# Mutational analysis of a minibinder against a bacterial polyketide cyclase

Target, a bacterial polyketide cyclase: MTERTVRHATIVVERRLGAPPTRVFAAWANSDERRRWDVPGDDWVVAEHEQDFRVGGRERSRFGPPGDPAYLSDGVFLDIVPDTRIISAGTMHDHDAPVTATLFTVEFYPDGRGTRLVLTDQSAFFGGETESDRKAGWGEIVDRLSTYLERAKEG

Starting binder: QSLIEQYEELSPEDRAEFVRIQEALLAEIREILAEEGPELPKRVYHALYVAAWKIRMFLKEVARQQ

Here is the predicted structure of the unmutated complex.
Amino acid sequence: MTERTVRHATIVVERRLGAPPTRVFAAWANSDERRRWDVPGDDWVVAEHEQDFRVGGRERSRFGPPGDPAYLSDGVFLDIVPDTRIISAGTMHDHDAPVTATLFTVEFYPDGRGTRLVLTDQSAFFGGETESDRKAGWGEIVDRLSTYLERAKEG
Amino acid sequence: QSLIEQYEELSPEDRAEFVRIQEALLAEIREILAEEGPELPKRVYHALYVAAWKIRMFLKEVARQQ
């Protein structure tokens, strides 16, 4: 079987978070907060994170394993509905090679005193990353967001 | 084929052995990274770290299914 040069997938991760939509949304809207949870592991490094949080604004994150934060995520915000929805589009590079192009959606639904978060990643994969890897990554990131929000409540 | 996909194709008996193998491999990779990490070429370090990360994500998923 001939190896395909591009594969497409839609990944959906859904989690219940203990914080209300306004708080969860704020954690996404604030670059200083985003740096604390928006990586798929506790010992991963965020070397750079910047965002101009408005429709048409750019976002950029360089992150990865300790000592080699070689992933670069770069995108643009396409839709922002306060406390409700964020849509962005962008690419990821691994050691300066482009590996994915993505349309990303996150939705924040009220769920009692908390939030039902639904994250949808629609990607073209043309590097070494698989949809399984990406789904695991998003799952870990959202789990870290949940932990981050619980600690912020206590402190 | 991801680790979780490989796991799901196995018999229950073979699944337990597969998990033990992944746990042993994870421990070995962590030891290499702890002892030799600063001396490794960056891409080798990165590849080992990502391999360990994938095993961790697999083990987390198996635990969640139980």

All structures and binding outcomes here were predicted computationally, and none was measured experimentally.

## 1. E5D

Variant E5D showed predicted affinity parity with the template, the best design so far. Binder position 5, in helix 1, only grazed target S132 as either glutamate or the shorter aspartate. A new hydrogen bond from binder S2 to target S132 brought no evident benefit, and the starting design remained the template.

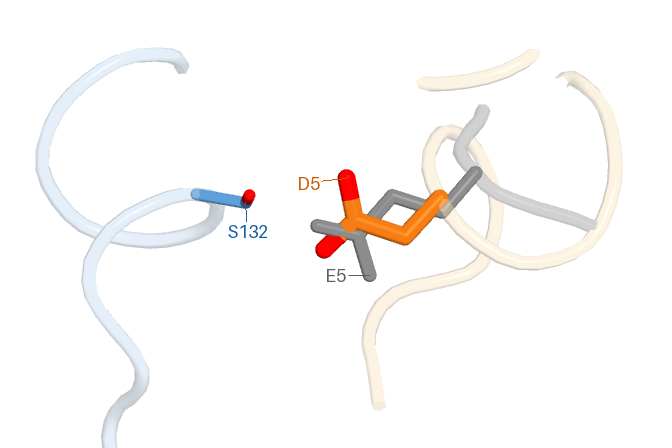
E5D near target S132, with the old side chain in gray, the new one in orange and the target in blue. Dashes in these pictures mark polar contacts in a single prediction; a bond that most other predictions lack is treated as absent in the text.

## 2. R43Y + W53Y

The R43Y + W53Y form of the binder was predicted to grip the target far less tightly and was discarded. In the template's helix 3, R43 rested against target H95, while W53 lay against target P40, W44, A136 and G137 and hydrogen-bonded to the P40 backbone. The variant could not be placed reliably on the target. A tyrosine ring may be unable to reproduce the indole's broad coverage and bonding geometry, although the two mutations were not separated.

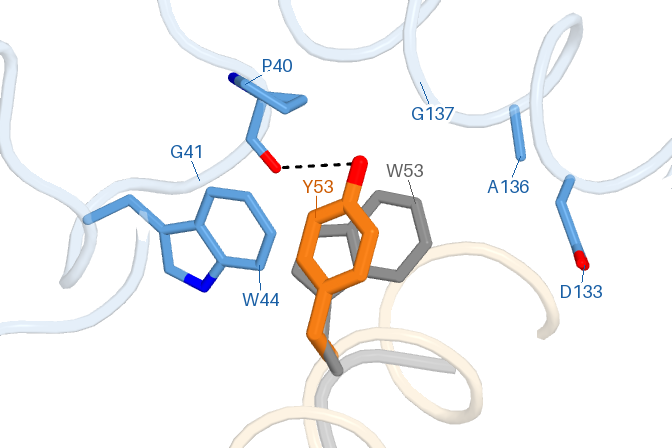
W53Y with target P40, G41, W44, D133, A136 and G137.

## 3. V50M + K54R

Modelled against the target, V50M + K54R gave a gain in affinity and became the template. In helix 3, V50 had only skimmed target P65 and Y71, whereas the longer methionine reached target W44. R54 kept the lysine's salt bridge to target D133 and also packed against that residue. Closer packing plausibly outweighed the loss of a hydrogen bond from binder H46 to the target D68 backbone, but this variant alone could not apportion the gain.

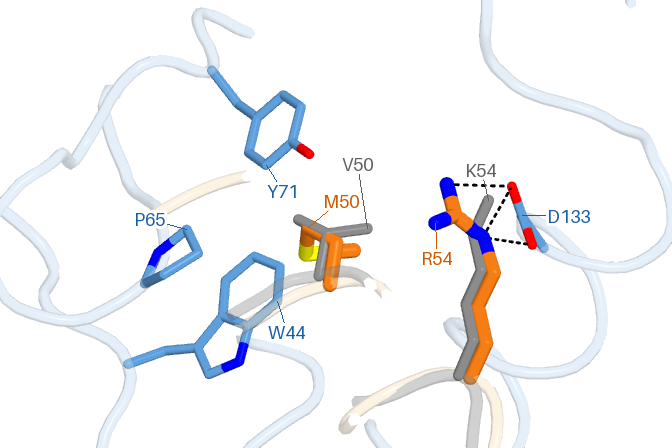
V50M + K54R with target W44, P65, Y71 and D133.

## 4. E5D

In silico, the E5D variant's affinity was on par with the new template's. Neither side chain kept a lasting contact with the target, so shortening this one probably left the interface undisturbed. The mutation was not retained.

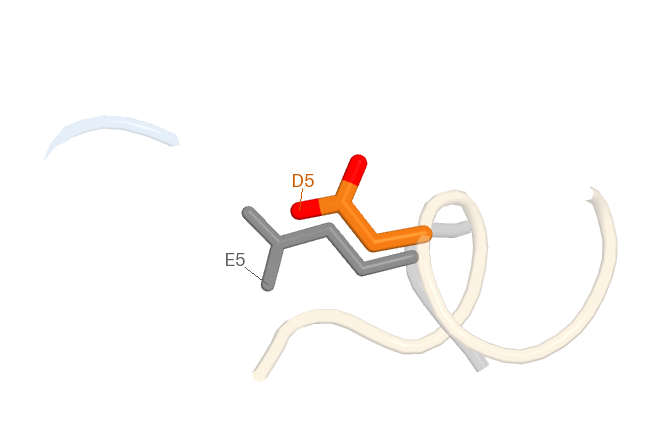
E5D, with no target residue near enough to draw.

## 5. R43K + H46Y

R43K + H46Y yielded parity in predicted affinity and was not adopted. K43 gave up the arginine's contact with target H95. Y46 preserved the histidine's contact with target P65 and hydrogen bond to Y71, but lost its bond to D68 and its packing with Y71 and H95. New contacts, from binder K60 to target D143 and from binder R64 to target R15, may have compensated.

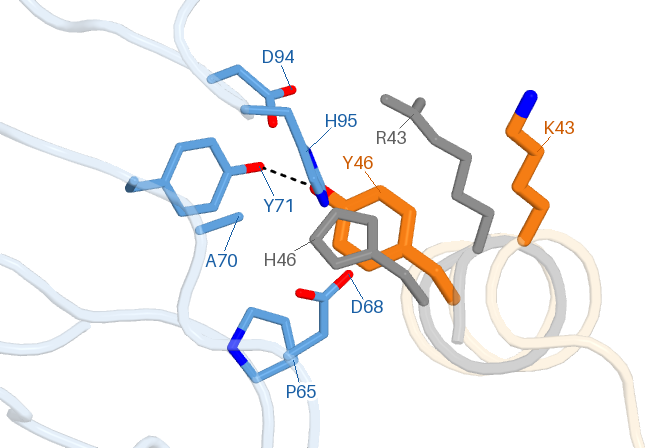
R43K + H46Y with target P65, D68, A70, Y71, D94 and H95.

## 6. M57Y + R64Q

The M57Y + R64Q binder was expected to hold the target less tightly, and the template stood. In helix 3, M57 had lain across target A136 and E140, while tyrosine touched only A136. Q64 made no persistent contact and removed a positive charge from near target R15. Relieving that repulsion should have been harmless or helpful, which cast suspicion on the rigid ring at position 57 without isolating it.

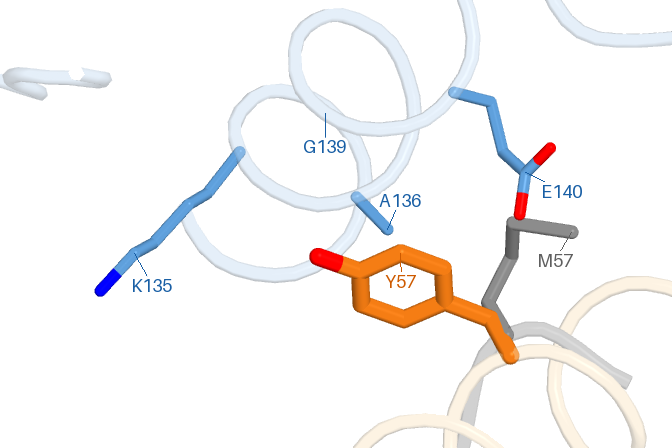
M57Y with target K135, A136, G139 and E140.

## 7. Y49F

Variant Y49F, evaluated against the target, showed a gain in predicted affinity and became the template. Phenylalanine at this helix 3 position kept the ring's contacts with target D43, W44, P65 and P66 but gave up the hydrogen bonds to D43 and W44. Binder M50 also gained contact with target Y71. The site therefore seemed to value nonpolar surface, perhaps because the hydroxyl's bonds did not repay the cost of stripping away its water.

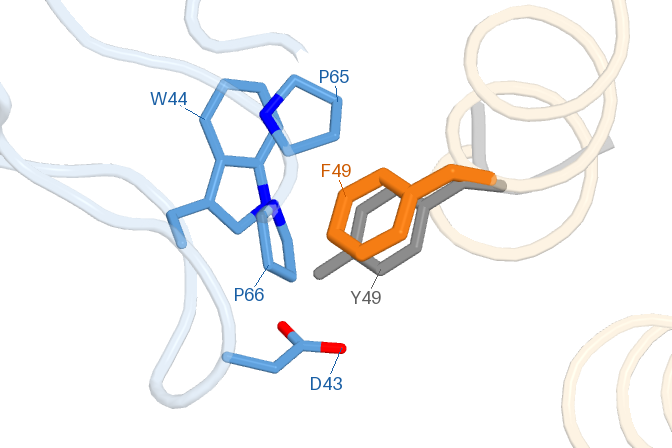
Y49F with target D43, W44, P65 and P66.

## 8. E5D + R30K

The computed affinity of E5D + R30K matched the template's, and neither mutation was kept. Both preserved charge, and neither position 5 nor position 30, in helix 2, engaged the target consistently before or after.

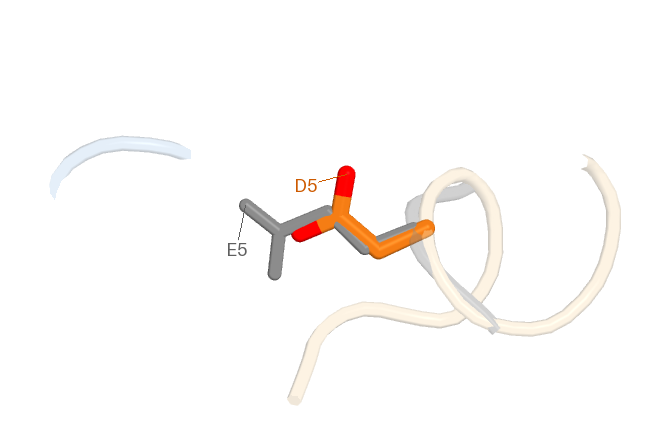
E5D, with no target residue within drawing range.

## 9. E5D + L59F

E5D + L59F left predicted affinity about the same and was set aside. Neither position had a sustained target contact in either form, even though position 59 lay in helix 3. Binder Y45 gained contact with target P65 and D68 while binder M50 lost target Y71, shifts that may have offset each other.

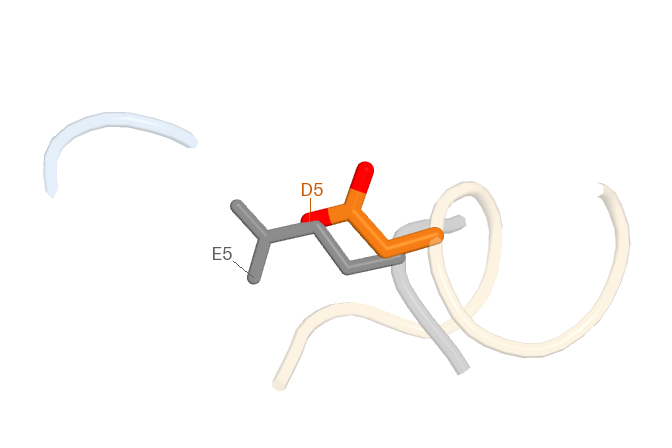
E5D, shown without target residues because none lies close by.

## 10. F49H

The F49H form was predicted to bind less tightly and was rejected. Histidine still met target P65 and P66 but no longer reached D43 or W44. Binder R43, W53 and R54 also lost packing with target H95, P40 and D133, respectively, although binder Y45 gained target D68. Together with Y49F, this suggested that the site preferred a nonpolar six-membered ring to a smaller, more polar one.

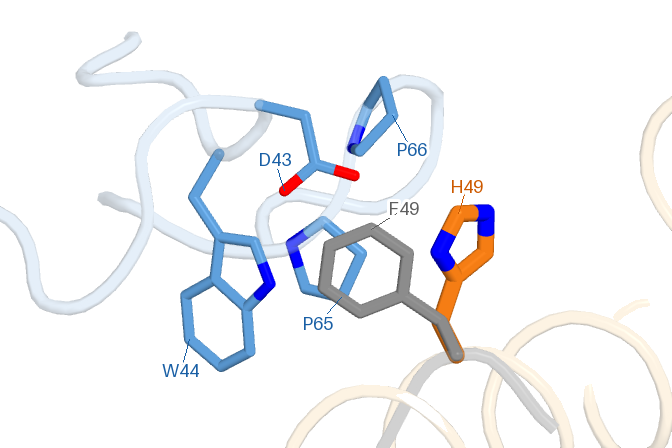
F49H with target D43, W44, P65 and P66.

## 11. R15Q

Modelled against the target, R15Q produced no appreciable change in affinity and was not carried forward. Binder position 15, in helix 2, stayed clear of the interface as either residue, so its charge apparently mattered little.

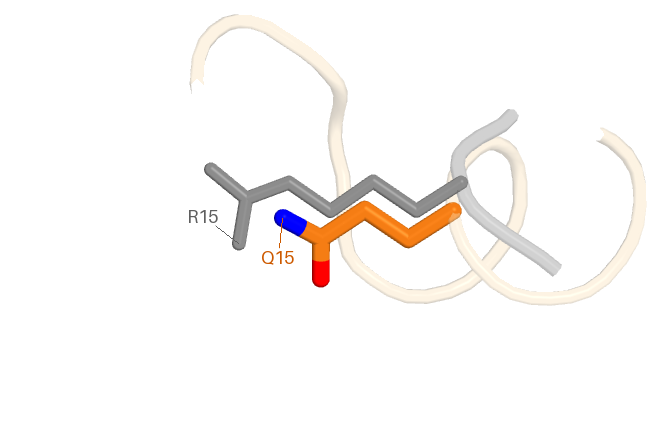
Binder R15Q, with no target residue close enough to show.

## 12. K60H + R64Q

In silico, the affinity of K60H + R64Q declined sharply, and the template was kept. K60, in helix 3, had formed salt bridges with target E140 and D143. The shorter, mostly uncharged histidine merely brushed D143. Position 64 had no stable contact before or after, making the lost charge pairing the likelier cause, though K60H was not tested alone.

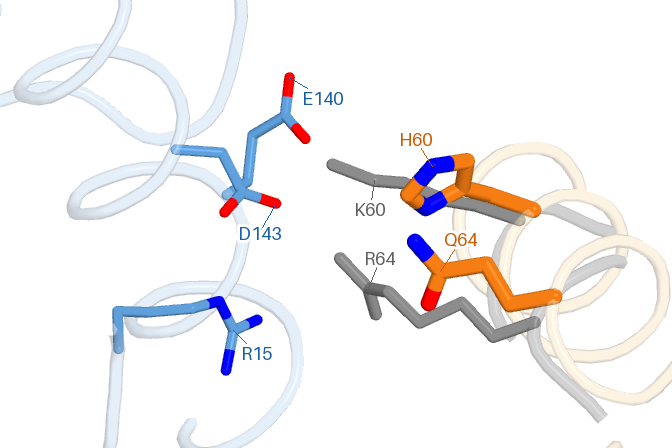
K60H + R64Q with target R15, E140 and D143.

## 13. M57Y

M57Y brought a loss of predicted affinity and was dropped. This time tyrosine retained the methionine's contacts with target A136 and E140, but binder M50 lost target Y71 and binder R54 no longer packed against target D133. Since both Y57 variants fared worse, whether or not they touched E140, the bulky ring may have seated the helix less well than flexible methionine did.

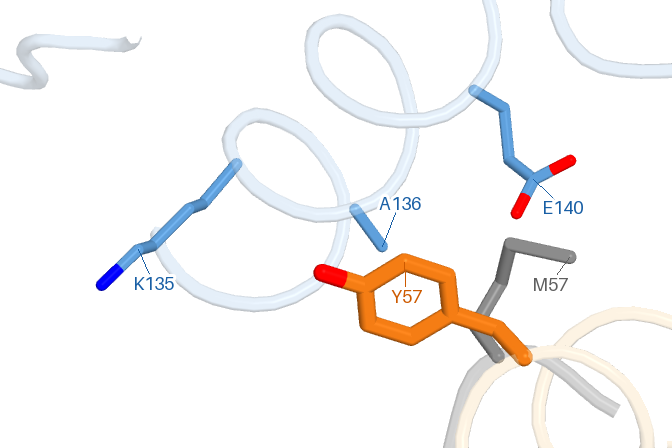
M57Y with target K135, A136 and E140.

## 14. A16R

The A16R binder was expected to grip the target about as tightly as the template, which it did not replace. Even the long, charged arginine found no regular target partner from this helix 2 position.

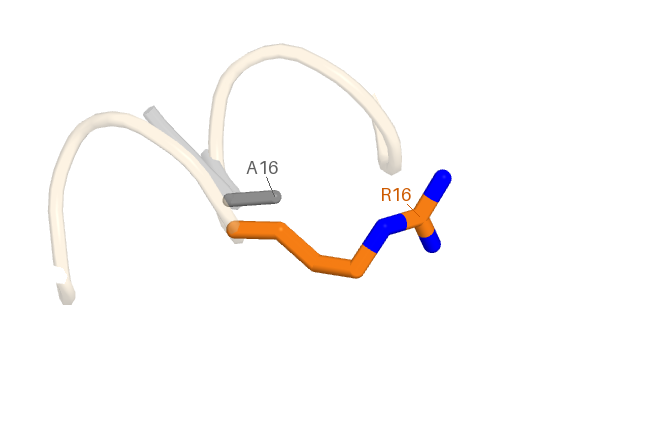
A16R, with no target residue nearby to draw.

## 15. W53H + K60Y

Variant W53H + K60Y showed a large loss in modelled affinity and was discarded. It replaced both the indole that contacted target P40, W44, D133, A136 and G137 and the lysine that paired with target E140 and D143. No trustworthy bound arrangement emerged, so the new contacts were unknown. The smaller ring, the missing charge or both could have been responsible.

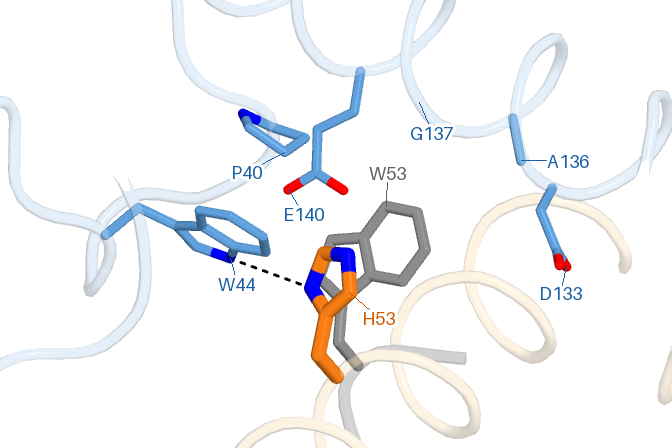
W53H with target P40, W44, D133, A136, G137 and E140.

## 16. R15Q + R54K

The computed affinity of R15Q + R54K was level with that of the template, which stayed in place. Binder position 15 again lay outside the interface, and K54 kept the salt bridge to target D133 without arginine's extra packing. Because R15Q alone had been neutral, either cation appeared adequate at position 54. This suggested, indirectly, that V50M had supplied most of the gain in variant 3.

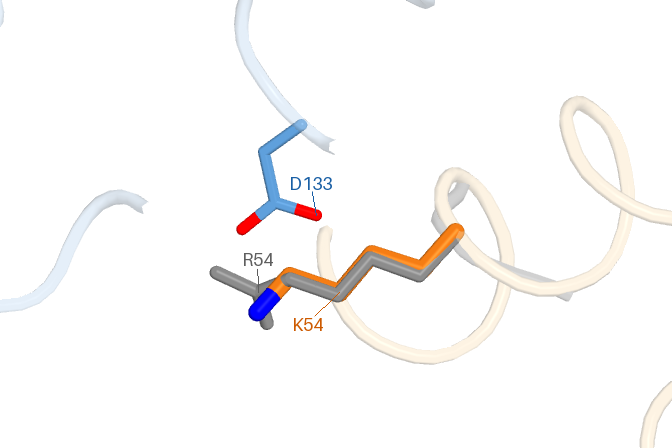
R54K with target D133.

## Final design and target preferences

The best design carried Y49F + V50M + K54R. It had a confidently modelled interface and far higher predicted affinity than the starting binder.

Final binder: QSLIEQYEELSPEDRAEFVRIQEALLAEIREILAEEGPELPKRVYHALFMAAWRIRMFLKEVARQQ

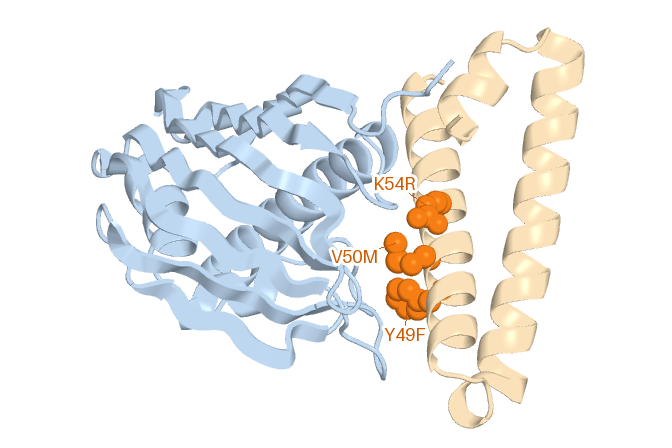
The final complex, with the target in pale blue, the binder in pale orange and the side chains that differ from the start as orange spheres.

The predictions favored an interface carried by binder helix 3, with a largely nonpolar center. This comprised phenylalanine at 49 against target D43, W44, P65 and P66, methionine at 50 against target W44 and Y71, and methionine at 57 over target A136 and E140. Between them, tryptophan at 53 spanned target P40, W44 and the helix around A136. Positive side chains suited the target's acidic residues: arginine or lysine at 54 for D133, and lysine at 60 for E140 and D143.

At the helix's other end, binder K42, R43, Y45 and H46 met the target's P65–Y71 stretch and H95, and the paired mutation at 43 and 46 was tolerated. The mutations tried at binder positions 5, 15, 16, 30 and 59 made little difference. The predictions argued against a more polar ring at 49, tyrosine at 57, and replacing W53 or K60, although the evidence for those last two came only from double mutants.